A minibinder against an IS200-like transposase domain

The starting design was a 65-residue minibinder, modelled with its first strand paired along a strand of the target and its helix resting against a target helix. The target was a transposase IS200-like domain-containing protein from Chlamydiia. Every structure and every effect on binding here came from computation, with no experiment behind it.

Target: MSHSCIENYLHIIFSTKNRQPFIVPEIEARLHSYIVGISKMQKVPVLKINGMEDHIHILLKLHPSVALATLIKEFKVYSTAWMKRSGYPGFAWQEGYGGFSYSKSMLDSVIHYIENQKRHHRQISFKDEIELLKKKWGVE

Starting binder: DEESEELFTLFLGDDKNKLRVFRVYRRRGNKVYVEVYENGELVEELTFDSPEEFFKWAEEYAEEF

Co-folded model of the target and the binder:
Amino acid sequence: MSHSCIENYLHIIFSTKNRQPFIVPEIEARLHSYIVGISKMQKVPVLKINGMEDHIHILLKLHPSVALATLIKEFKVYSTAWMKRSGYPGFAWQEGYGGFSYSKSMLDSVIHYIENQKRHHRQISFKDEIELLKKKWGVE
Amino acid sequence: DEESEELFTLFLGDDKNKLRVFRVYRRRGNKVYVEVYENGELVEELTFDSPEEFFKWAEEYAEEF
């Protein structure tokens, strides 16, 4: 049976437990690289990763043979262990994840959005994703 | 008037094996129709009178994360 008949470019968002600011600047790039490393082992190319102290955004193309839930679990399980042995023993992710599926034609806009998340210490949230869709929809 | 036009897909998952997928459509009269799938099965259908009402619902729904 074929998998999804829709393009599998996914923008995935998940947060630290209780949105605590665990992802400090000193460790952020290494954590992001570690997560990209996990995705490479699963043969799932990550197009962009970014985030703030309390969440991350991952844009990736999901391979049809990889279950999304399995990939997210591996991201969370392995990065938690890695953060704890890196000196952050209280690190935890919030249960759950969300995101959007995009067509290939939307990728440049989504990548640009993700790249600009650190501007002026903005809280990056589901609401910001809704604003992107409002623009595409022509709702102001 | 056009029949419904699929606009985008929103997904929300727990970290176990539950995944909800929301297929969002525009319909006549600027209404929004949403099909909710849980693990591949249609479990709910939602209708909103406007895109603004849909986005307000989506923001409140996301607060549960």

Binder Thr9, Phe11 and Gly13 made backbone hydrogen bonds with target Ser101, Gly99 and Tyr97. Binder Phe8, Phe55 and their neighbours gathered around target Trp137, while binder Asp15, Glu59 and Glu63 formed salt bridges with target Lys76, Lys134 and Lys127. Each variant was compared with the best design so far, which I'll call the reference.

1. We began with L7M, K18R and A58L. Binder Leu7 lay against target Trp137, Lys18 had no steady contact, and Ala58 grazed target Ile130. The variant was predicted to bind more tightly and became the reference. Met7 stayed on Trp137, Arg18 remained free, and Leu58 packed against Ile130. The larger side chain at 58 may have filled a gap, though the three mutations were never separated.

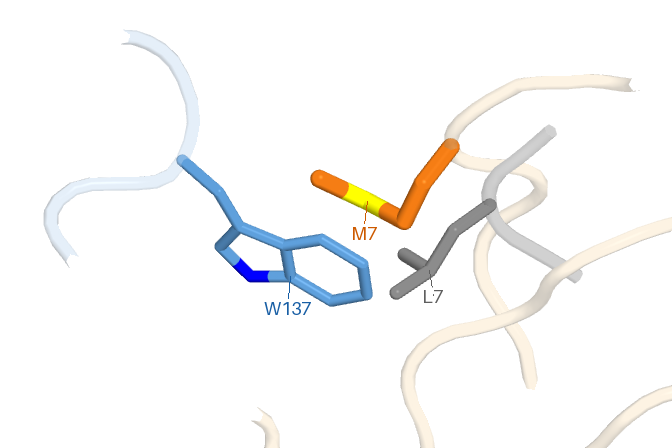
L7M beside target Trp137, with the old side chain gray, the new one orange and target residues blue. Only one of the repeated predictions is pictured each time, with dashes for its possible hydrogen bonds; some don't hold up in repeat predictions, and the text doesn't count them.

2. Next came G13Q, F54Y and E63H. Binder Gly13 bonded to the backbone of target Tyr97, Phe54 had no steady contact, and Glu63 paired with target Lys127. Against the reference, predicted binding was far weaker. No reliable pose emerged, so crowding at 13 and a lost salt bridge were only candidate explanations.

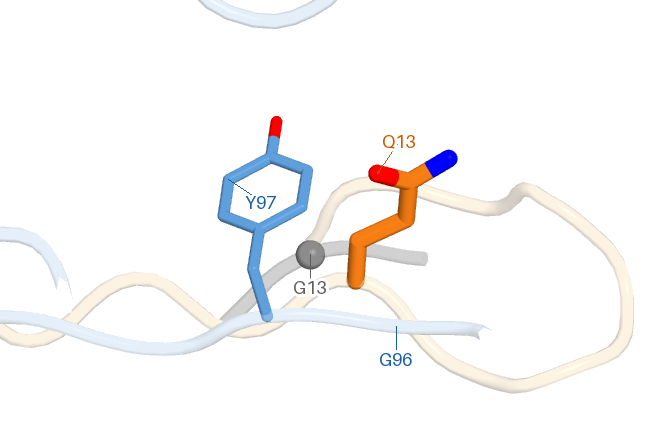
G13Q with target Gly96 and Tyr97.

3. G13P, K16D and A62V changed the binder glycine paired with target Tyr97, a lysine brushing target Glu95, and an alanine on target Phe126. The prediction was a large loss of affinity. The model could not place the binder with confidence. Proline lacks the amide hydrogen used in strand pairing, which made G13P a natural suspect.

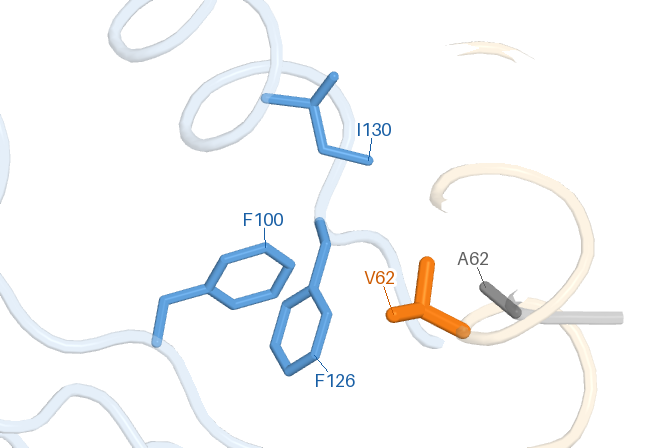
A62V with target Phe100, Phe126 and Ile130.

4. M7L and G13P altered the binder residues touching target Trp137 and Tyr97, respectively. Binding dropped sharply in the model, again without a dependable pose. Leu7 had sat comfortably in the starting design, so the proline was the likely cause.

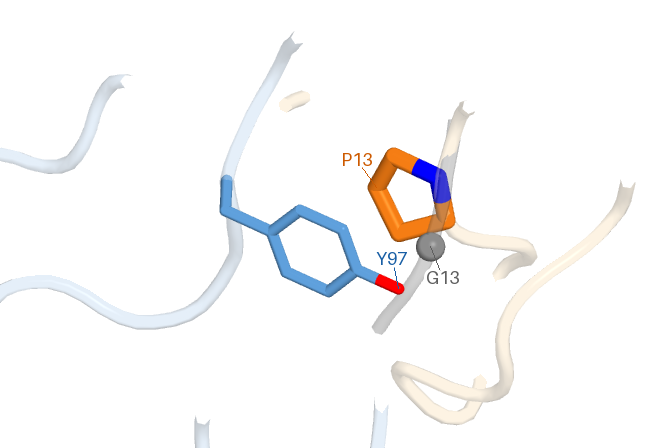
G13P with target Tyr97.

5. F8Y added a hydroxyl to the binder ring lying on target Leu133 and Trp137, and G13E replaced the glycine opposite target Tyr97. I'd call this pair a heavy loser for predicted binding. The pose was uncertain. The hydroxyl may have suited its greasy surroundings poorly, or position 13 may have lacked room for a side chain.

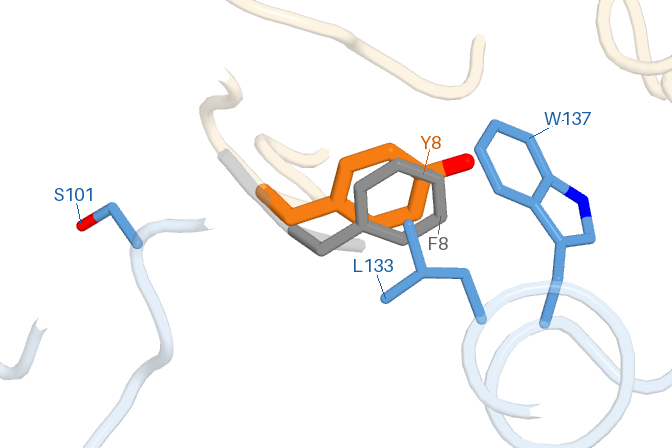
F8Y with target Ser101, Leu133 and Trp137.

6. F11Y came with R23K. Binder Phe11 reached target Leu10, Ile12, Leu68 and the stretch from Tyr97 to Phe100, while Arg23 skimmed target Ser4 and Cys5. In silico, affinity declined relative to the reference. Tyr11 kept the backbone bond to target Gly99 and hydrogen-bonded to target Asn8, but left Ile12 and Leu68. Lys23 had no steady partner, and binder Glu63 lost its salt bridge. The hydroxyl perhaps drew the ring toward a less favorable, more polar spot.

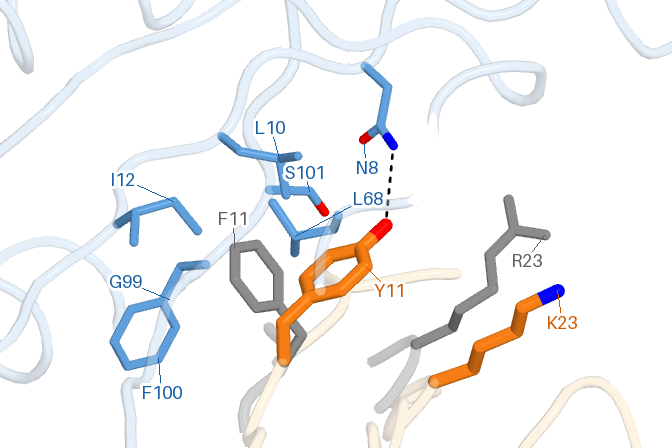
F11Y and R23K, with target Asn8, Leu10, Ile12, Leu68, Gly99, Phe100 and Ser101.

7. F11V, R26V and F55Y followed. Binder Phe11 occupied that same hydrophobic patch, Arg26 leaned on target Trp137, and Phe55 touched target Leu133, Lys134, Trp137 and Val139. This variant was expected to bind far more loosely. With no trustworthy pose, the cause stayed open, although two of the mutations altered the packing around Trp137.

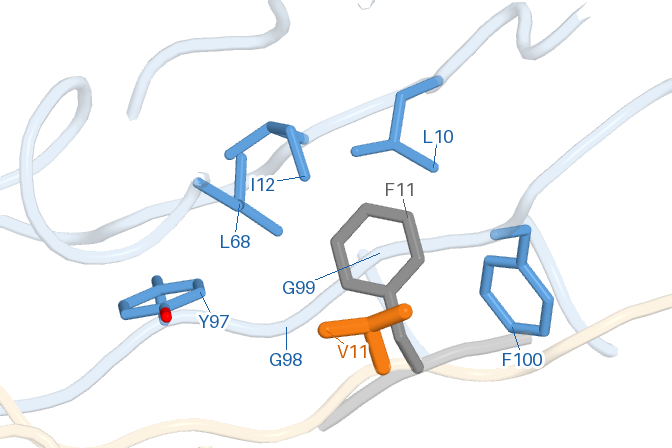
F11V with target Leu10, Ile12, Leu68, Tyr97, Gly98, Gly99 and Phe100.

8. G13N came with V21T and Y37L. Binder Gly13 paired with target Tyr97, Val21 covered target Cys5 and Ile6, and Tyr37 also touched Cys5. Computed binding was much weaker than the reference's, and the pose was unresolved. Every replacement of Gly13 had now gone this way, suggesting a need for its small size or backbone freedom, though none was tested alone.

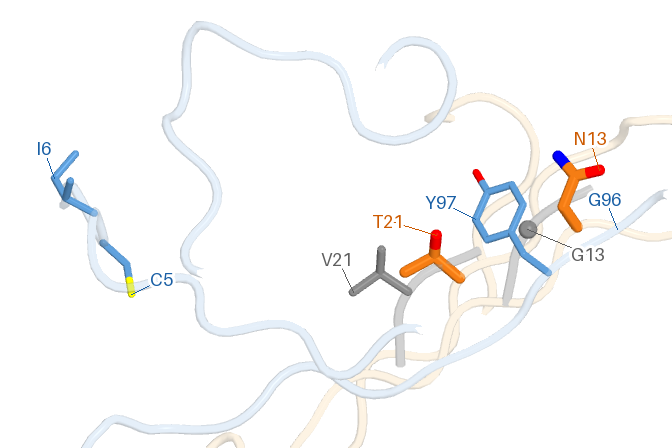
G13N and V21T, with target Cys5, Ile6, Gly96 and Tyr97.

9. Then came L10E, R26K and F55Y. Binder Leu10 rested on target Phe100, while Arg26 and Phe55 flanked target Trp137. A steep loss of affinity was predicted, with no settled pose. Burying a carboxylate at 10 would be costly, but F55Y, shared with variant 7, was also a suspect.

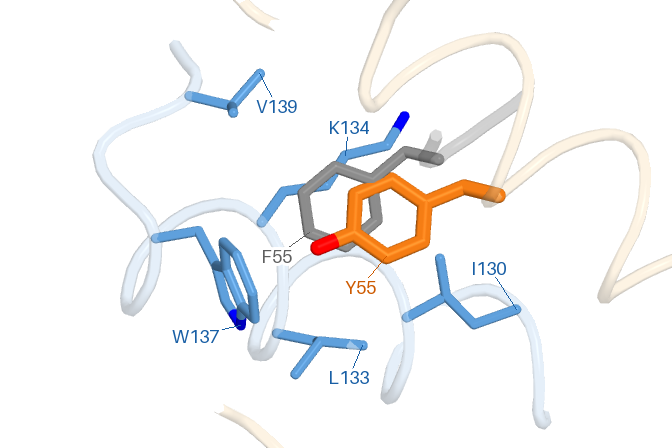
F55Y with target Ile130, Leu133, Lys134, Trp137 and Val139.

10. L10M changed the binder leucine on target Phe100, and V43I changed a valine with no steady contact. Modelled binding rose, and this became the reference. Met10 reached both Phe100 and target Phe126, and binder Phe8 traded target Trp137 for Phe100. Ile43 made no lasting contact, so I suspect the flexible, nonpolar methionine fitted better between the two rings.

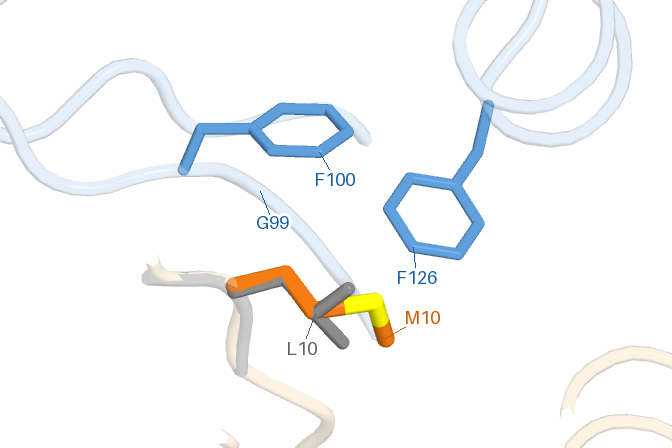
L10M with target Gly99, Phe100 and Phe126.

11. D14T and D15R altered a binder loop. Asp14 lightly touched target Glu95, Gly96 and Tyr97, while Asp15 formed a salt bridge with target Lys76 and a hydrogen bond to the Gly96 backbone. On the prediction, I'd call these a big loser. Thr14 only grazed Gly96, and Arg15 paired with Glu95 but lost both of the aspartate's bonds. The new salt bridge apparently could not replace that anchoring.

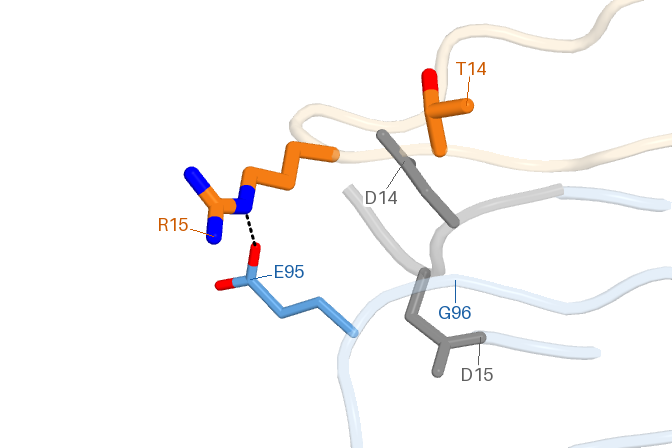
D15R and D14T, with the old binder laid onto the new pose, beside target Glu95 and Gly96.

12. F11V and A62V were now combined. Binder Phe11 still lay among target Leu10, Ile12 and Leu68, and Ala62 had no steady contact in this reference. Computed affinity improved, and both mutations were kept. Val11 retained its backbone bond and packing with target Gly99 but gave up the ring's other contacts, while Val62 met target Phe126 and Ile130. Valine's preference for strands and the added helix packing may both have helped. Each mutation had appeared in a collapsed variant, so those collapses probably owed more to their companions.

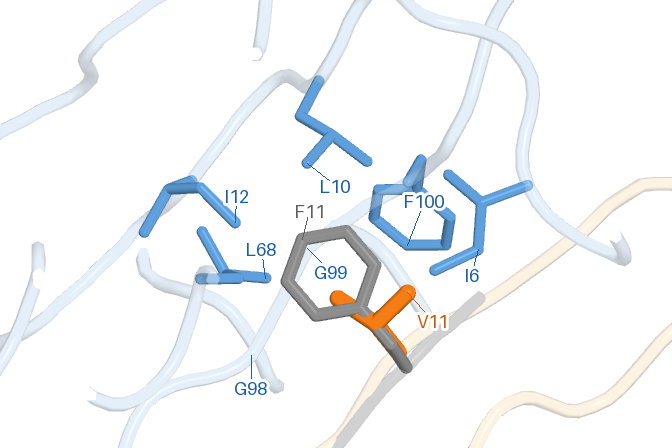
F11V with target Ile6, Leu10, Ile12, Leu68, Gly98, Gly99 and Phe100.

13. E6K, F8I and G40S came next. Binder Glu6 grazed target Trp137, Phe8 packed on target Phe100 and Leu133, and Gly40 brushed target Ser2 and Cys5. The variant was predicted to bind more loosely. Ile8 held only Leu133, Lys6 found no steady partner, and Ser40 stayed marginal. Other binder residues gained contact with Trp137, but perhaps could not make up for the missing ring.

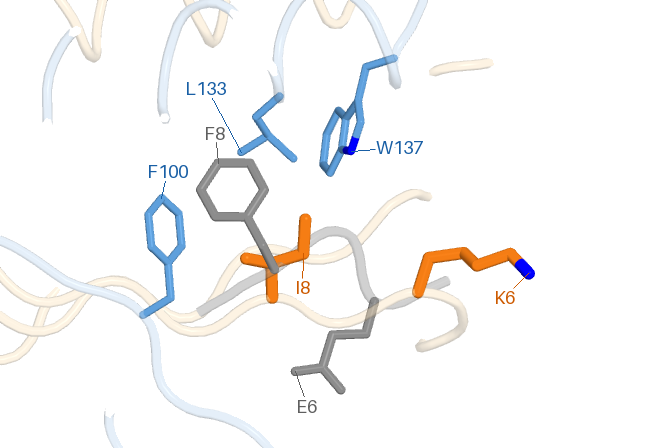
F8I and E6K, with target Phe100, Leu133 and Trp137.

14. N17G and R20V changed two binder residues that had no steady target contact. Predicted binding was stronger, and the variant became the reference. Gly17 just brushed target Ala69, and Val20 stayed off the interface. Elsewhere, binder Phe8 and Val24 gained target Trp137, and Met10 took over target Ile130 from Leu58. The mutated residues' contacts did not explain the gain; an easier turn or a steadier strand might.

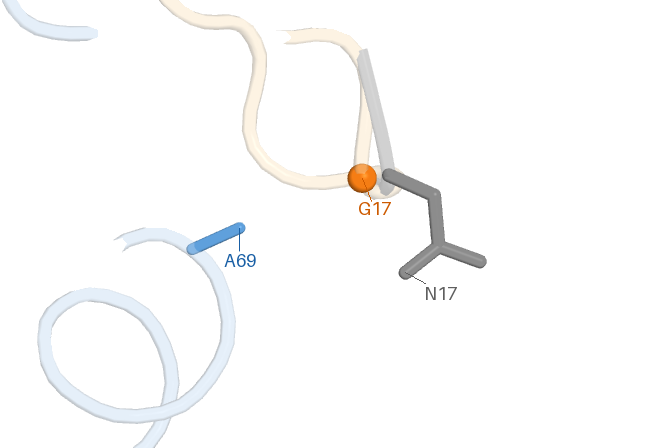
N17G with target Ala69.

15. In E6W, F22L and R26K, binder Glu6 had sat near the like-charged target Glu7, Phe22 had no steady contact, and Arg26 lay on target Trp137. No real change in affinity was predicted, and the reference stood. Trp6 reached target Met106, Leu22 stayed clear, and Lys26 kept Trp137. Gains and losses elsewhere may have cancelled. Lysine thus seemed acceptable at 26, pointing to the other mutations in variant 9.

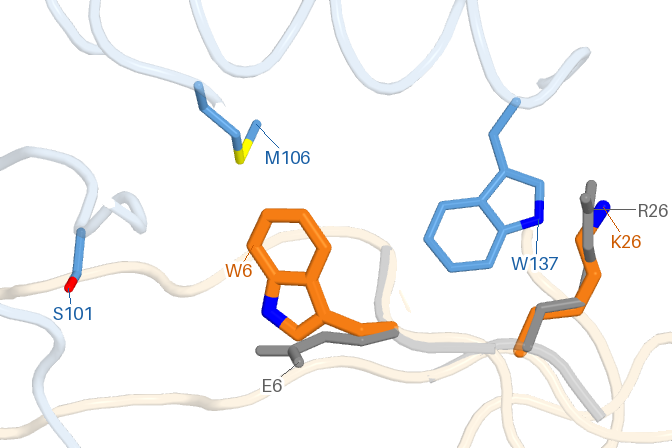
R26K and E6W, with target Ser101, Met106 and Trp137.

16. V20R, R26L and E59P changed a binder valine off the interface, the arginine on target Trp137, and the glutamate paired with target Lys134. Binding fell steeply in the model. None of the new residues held a steady contact, and binder Val24 and Val32 also lost Trp137. Proline probably disturbed the helix besides removing a salt bridge, and leucine may have been too short at 26.

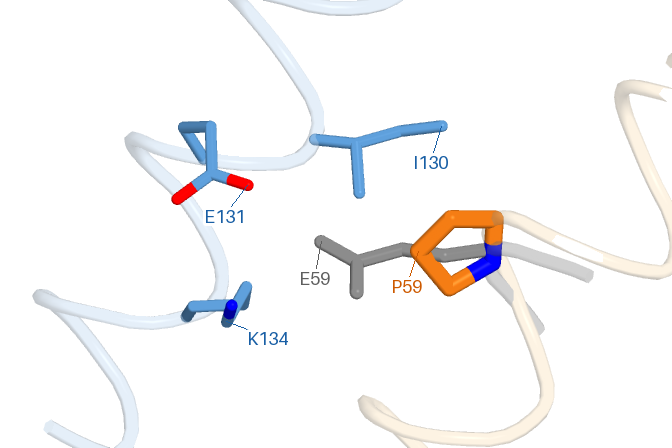
E59P with target Ile130, Glu131 and Lys134.

The best design was variant 14, carrying L7M, L10M, F11V, N17G, K18R, R20V, V43I, A58L and A62V. Its interface was modelled with confidence, and it was predicted to bind far better than the start.

Final binder: DEESEEMFTMVLGDDKGRLVVFRVYRRRGNKVYVEVYENGELIEELTFDSPEEFFKWLEEYVEEF

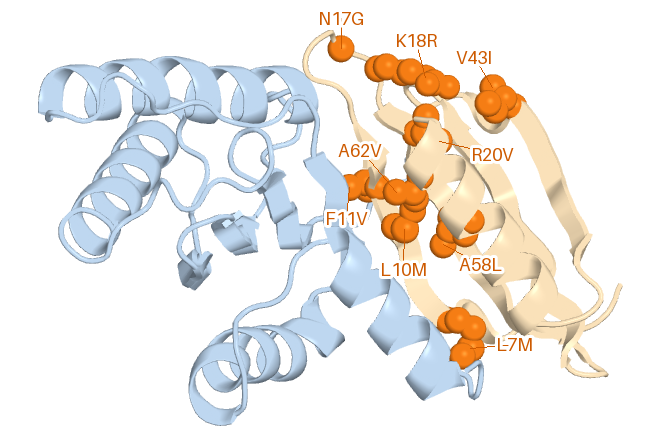
The final complex, with the target pale blue, the binder pale orange and side chains that differ from the start as orange spheres.

So what did this target want? With the caution that mutations always came in groups, the predictions favored intact strand pairing through binder positions 9, 11 and 13, with glycine at 13 and valine sufficient at 11. They favored nonpolar side chains against target Phe100, Phe126, Ile130, Leu133 and Trp137: phenylalanine at binder 8 and 55, methionine at 10 and valine at 62. A long arginine or lysine at binder 26 suited Trp137, and acids at binder 15, 59 and 63 met the target's lysines. They argued against replacing Gly13, reversing the charge at 15, putting proline in the paired strand or the helix, and adding hydroxyls or charges to the hydrophobic contacts.